The target is an immunity protein 30 domain-containing protein from bacteria.

Target sequence: MDKNEIIILLQKGINPYEEYYIEDKVMKAMLEYPNPFELVAPILEIIESNPDIDFGIPGDLVHFVEKFYKKGYEELLLKSVRKSPTMHNIWMLHRCYIDEDNPLHSKFALLIKEIKEDESVSSKIKKVIEEFSW

Starting minibinder sequence: FEEYEGMTPQEMKETILREMPGMSVEERLDLIQFLQQKGRSWSEEKKRMAQSLIEELERSVKALR

All structures and binding outcomes here are computational predictions, and none has been measured.

## Step 1: Q33T

Binder Q33, in helix 3, hydrogen-bonds to the backbone of target G56 and packs against I57, P58 and W91. The Q33T variant is built from the starting design and is predicted to be the stronger binder.

Threonine keeps I57 and W91, gives up G56 and P58, and hydrogen-bonds to target R95. Binder E26 and D30 now reach target H63, while I32, F34 and Q36 lose interactions. The shorter side chain may let the helix settle differently, and Q33T is carried forward.

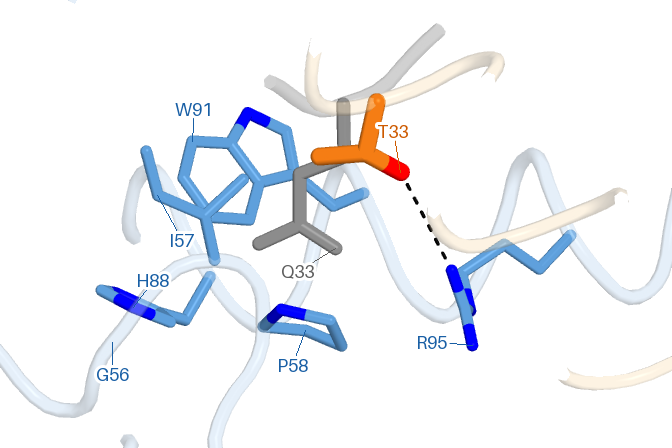
Q33T near target G56, I57, P58, W91 and R95, with the old side chain in gray, the new one in orange and target residues in blue. Here and below, any dashes link polar atoms that lie close in one sampled model; a bond that most other predictions lack is treated as absent in the text.

## Step 2: E58Y+K62E

In helix 4, binder E58 rests against target I98, and K62 forms a salt bridge with target E100. For predicted binding, E58Y+K62E is strongly detrimental.

The variant has no reliable bound arrangement. Glutamate at 62 could repel E100, and tyrosine at 58 could crowd I98, but the two effects cannot be separated.

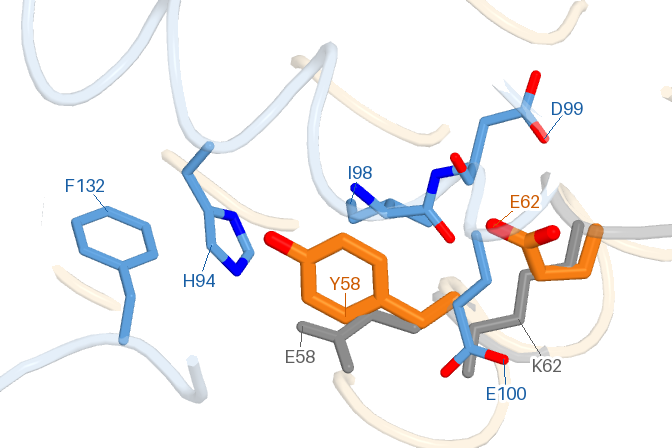
E58Y+K62E laid onto the earlier design's pose, near target H94, I98, D99 and E100.

## Step 3: T33M+F34M

Binder T33 contacts target I57 and W91 and hydrogen-bonds to R95, while F34 only grazes I57. Against the target, the T33M+F34M form is predicted to perform worse than the running best.

M33 adds contact with P58 but loses the R95 hydrogen bond, and M34 remains marginal. Binder E26 also ends up near the like-charged target E66. The lost bond or this repulsion may outweigh the added packing, though neither mutation is tested alone.

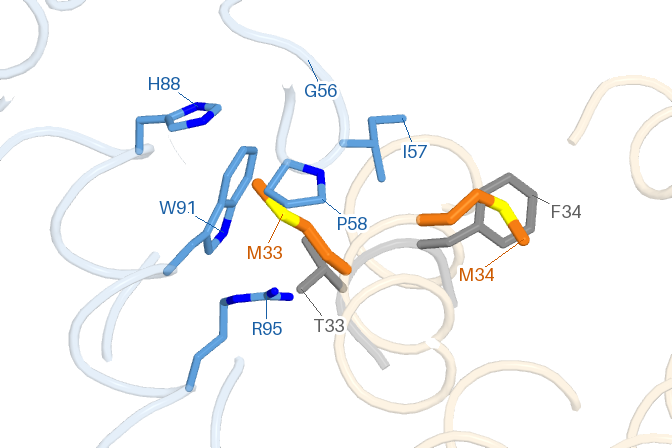
T33M+F34M near target I57, P58, W91 and R95.

## Step 4: D30K

Binder D30, in helix 3, lies against target P58 and H63, hydrogen-bonds to H63 and forms a salt bridge with R95. Built from the running best, the D30K variant is expected to be a much weaker binder.

The model cannot place it confidently on the target. Lysine probably brings a positive charge up to R95 while removing the carboxylate that links R95 and H63.

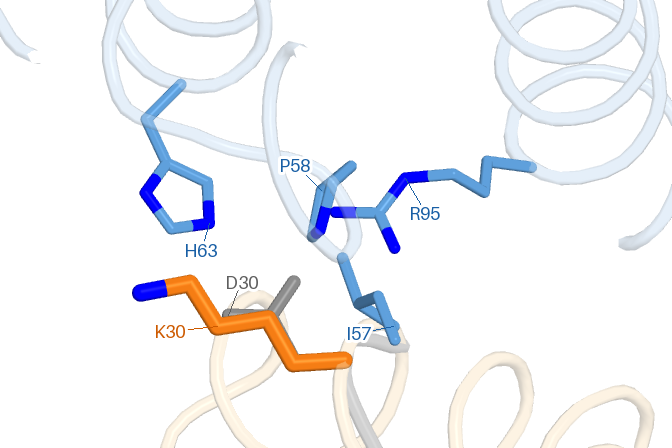
D30K laid onto the earlier design's pose, near target P58, H63 and R95.

## Step 5: Q37Y

Binder Q37, further along helix 3, touches target W91. For modelled binding to the target, Q37Y is beneficial.

Tyrosine keeps W91 and extends to I57 and M87. Binder K38 also gains contact with target I57, and R40 with E131. A broad aromatic ring likely covers this hydrophobic patch better than a polar amide does, so Y37 joins T33 in the running best.

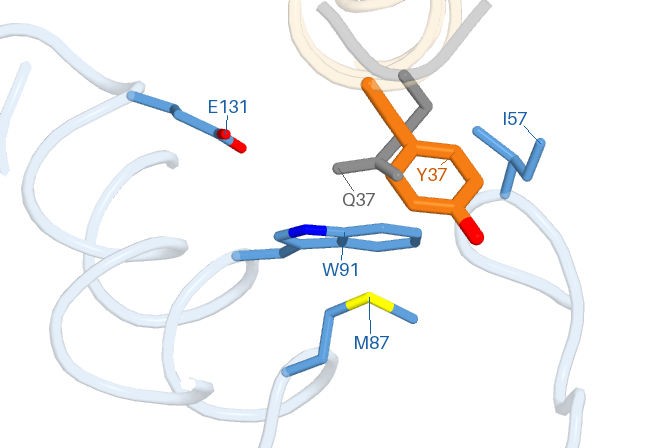
Q37Y with target I57, M87, W91 and E131.

## Step 6: Q10E

Binder Q10 sits in helix 2 and makes no consistent contact with the target. The Q10E form is predicted to perform on a par with the running best.

Glutamate also stays clear of the target, which probably explains why the added charge matters little. The running best keeps Q10.

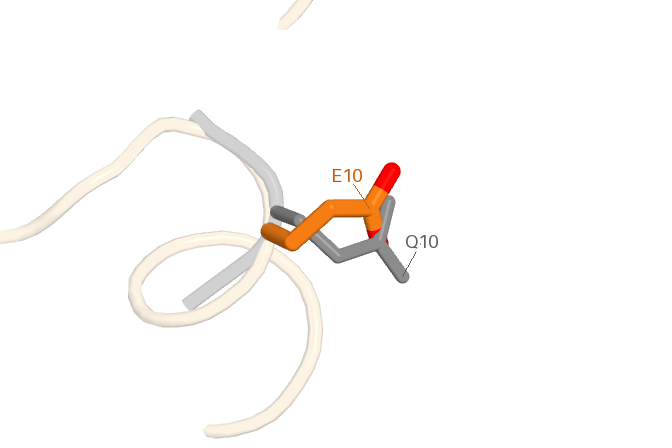
Q10E, with no target residue close enough to be drawn.

## Step 7: L29H

Binder L29, in helix 3, packs against target R95 and I98, and its backbone hydrogen-bonds to R95. The L29H variant, made from the running best, is predicted to bind far more weakly.

No dependable docked structure emerges. A rigid, polar imidazole is probably a poor substitute for leucine against I98 and the aliphatic stem of R95.

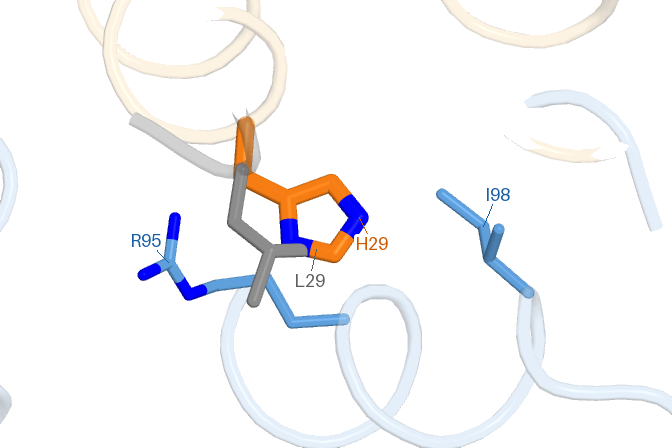
L29H with target R95 and I98.

## Step 8: E26D

Binder E26, early in helix 3, rests against target H63. For computed binding to the target, E26D is detrimental.

Aspartate loses H63 and only brushes R95. The charge is preserved but the side chain is one methylene shorter, which suggests that reach matters here.

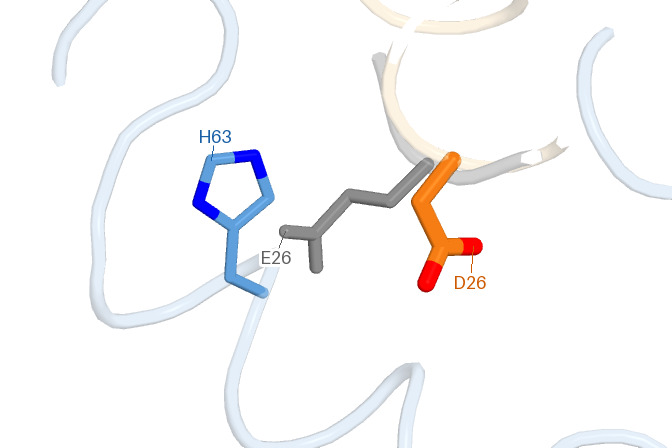
E26D with target H63.

## Step 9: L29V

This step returns to binder L29, which lies against target R95 and I98. The L29V form is expected to perform worse than the running best.

Valine keeps both contacts and the backbone hydrogen bond, and binder R65 gains a salt bridge with target D99. However, E26 comes away from target H63, D30 from P58, and V61 from I98. The smaller, β-branched side chain may shift the helix enough to loosen the surrounding fit.

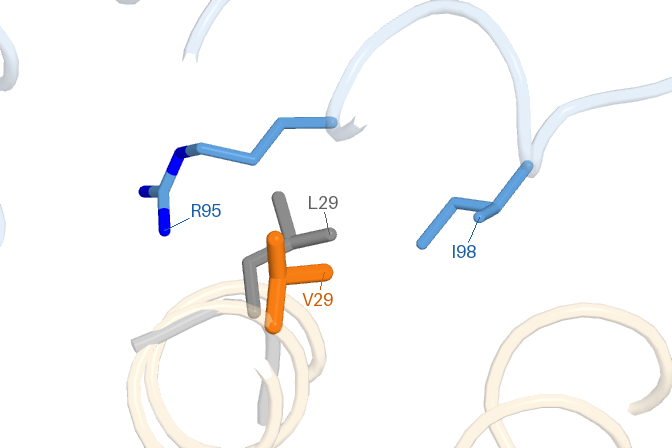
L29V with target R95 and I98.

## Step 10: K38P

Binder K38, in helix 3, leans on target I57. The K38P variant is derived from the running best and is predicted to be much the weaker binder.

Proline makes no lasting target contact, and binder R40 loses target E131. Lacking a backbone amide hydrogen, proline probably distorts the helix directly beside Y37, which could cost more than the I57 contact alone.

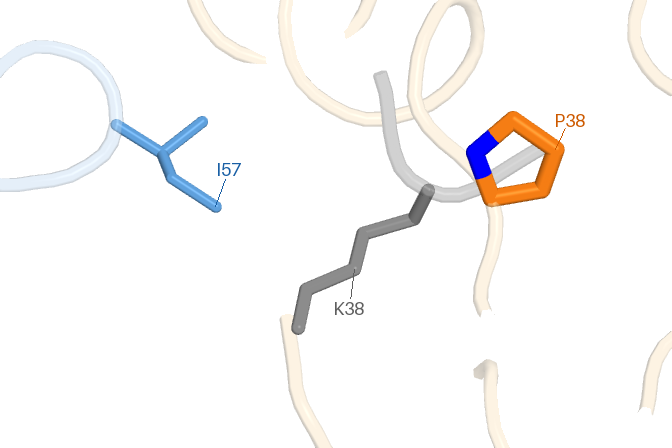
K38P with target I57.

## Step 11: T33R

In the running best, binder T33 touches target W91 and hydrogen-bonds to R95. For predicted binding, T33R is severely detrimental.

The bound position becomes uncertain. Arginine would put a long, positively charged side chain into a largely hydrophobic site next to R95, so crowding and repulsion are both plausible causes.

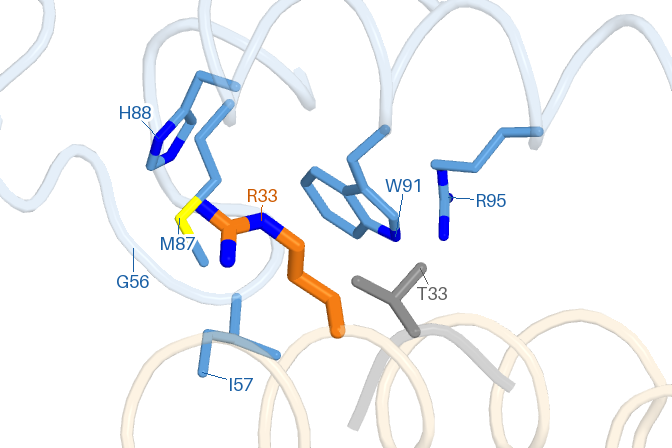
T33R near target I57, M87, W91 and R95.

## Step 12: E26A

Binder E26, which contacts target H63, is replaced with alanine. In the model, the E26A form performs worse than the running best.

Like aspartate, alanine loses H63 and makes only glancing contact with R95. Shortening is unfavorable with or without the charge, supporting the inference that glutamate serves by reaching H63.

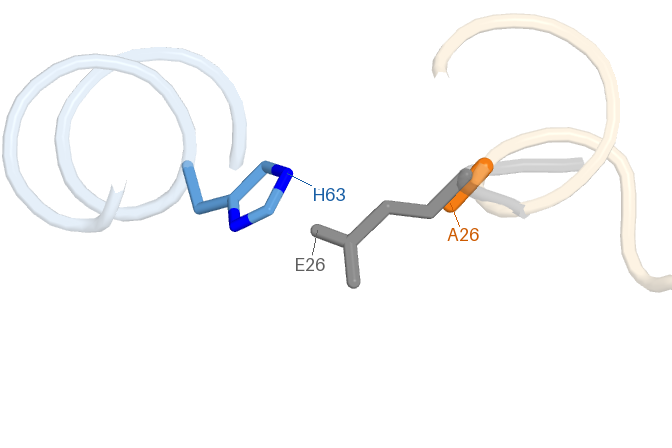
E26A with target H63.

## Step 13: E26S+L29Q

Binder E26 contacts target H63, and L29 contacts R95 and I98. Built from the running best, the E26S+L29Q variant is predicted to be a far weaker binder.

S26 falls short of H63. Q29 stays against R95 and adds a hydrogen bond to its backbone, but loses I98. Binder V61 also loses I98, and R65 loses its hydrogen bond to the R95 backbone. The new polar bond apparently cannot compensate, although the share due to each mutation is unknown.

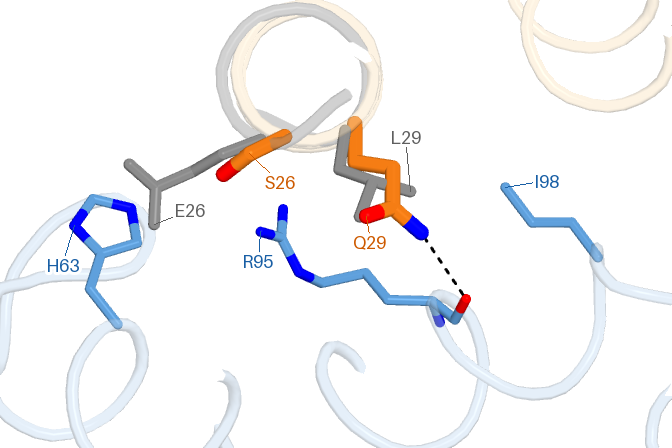
E26S+L29Q with target H63, R95 and I98.

## Step 14: D30K

D30K is tried again, now with Y37 present, where binder D30 still engages target P58, H63 and R95. For expected binding, the mutation is strongly detrimental.

As in step 4, no trustworthy complex results. The added aromatic packing at 37 does not appear to offset a charge reversal facing R95.

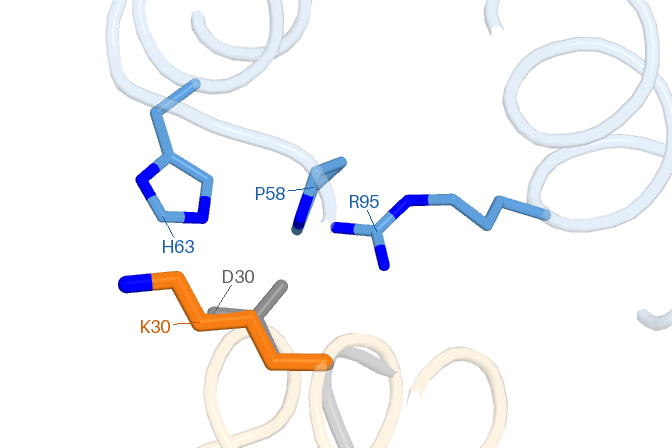
D30K laid onto the earlier design's pose, beside target P58, H63 and R95.

## Step 15: L29I

Binder L29, against target R95 and I98, is exchanged for its isomer. The L29I form is computed to perform worse than the running best.

Isoleucine retains R95 and the backbone hydrogen bond but loses I98. Binder E26 leaves target H63, D30 leaves P58, and E58 leaves I98. The resemblance to valine suggests that β-branching fits poorly here, and that leucine's shape matters as well as its hydrophobicity.

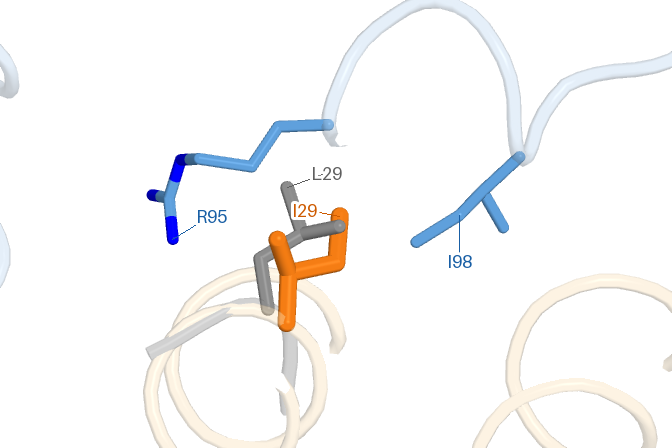
L29I with target R95 and I98.

## Step 16: T33L+K62R

Binder T33 touches target W91 and hydrogen-bonds to R95, while K62 forms a salt bridge with E100. The T33L+K62R variant is built from the running best and is predicted to be the stronger binder.

L33 gives up the hydrogen bond but packs against I57, P58, W91 and F132. R62 lies against I98 and E100 without the salt bridge, and binder Q36 gains packing with target E131. Wider nonpolar contact plausibly outweighs the lost polar interactions, but neither mutation can be credited alone. Both are carried forward.

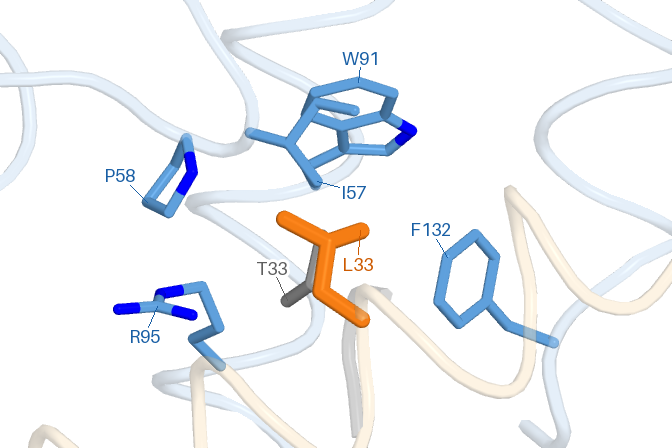
T33L with target I57, P58, W91, R95 and F132.

## The final design

The best design overall carries Q33L, Q37Y and K62R relative to the start. It is predicted to bind far better than the starting design, and its interface is modelled with confidence.

Final sequence: FEEYEGMTPQEMKETILREMPGMSVEERLDLILFLQYKGRSWSEEKKRMAQSLIEELERSVRALR

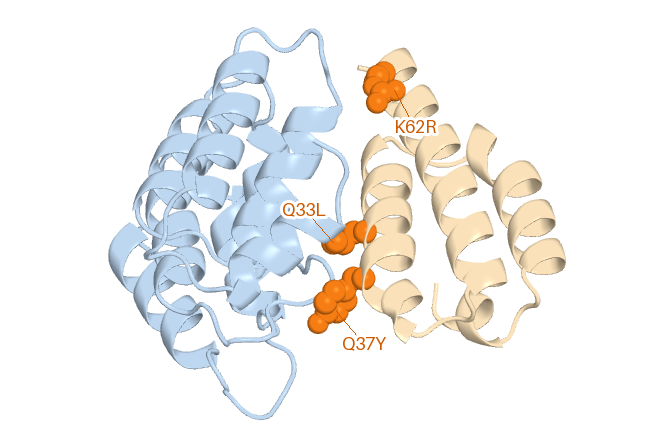
The final complex, with the target in pale blue, the binder in pale orange and side chains that differ from the start as orange spheres.

## What the target favors

The predictions favor an interface carried mainly by binder helix 3. Tyrosine at 37 covers target I57, M87 and W91, and leucine at 33, tested only together with R62, covers I57, P58, W91 and F132. Threonine at 33 is also preferred to the original glutamine, whereas methionine, paired with M34, is disfavored. Nearby, binder Q36 hydrogen-bonds to the target E131 backbone, and K38 touches I57.

Around target H63 and R95, the predictions favor the original residues: glutamate at 26 for reach, leucine at 29 for shape, and aspartate at 30 for its hydrogen bond and salt bridge. Helix 4 adds support, with binder E58, V61 and R62 against target I98 and R62 also against E100. Beyond it, binder R65 meets target Y69, D99 and the R95 backbone.

The changes to avoid, on these predictions, are positive charge at 30 or 33, shorter side chains at 26, polar or β-branched residues at 29, proline at 38, and the combination of tyrosine at 58 with glutamate at 62.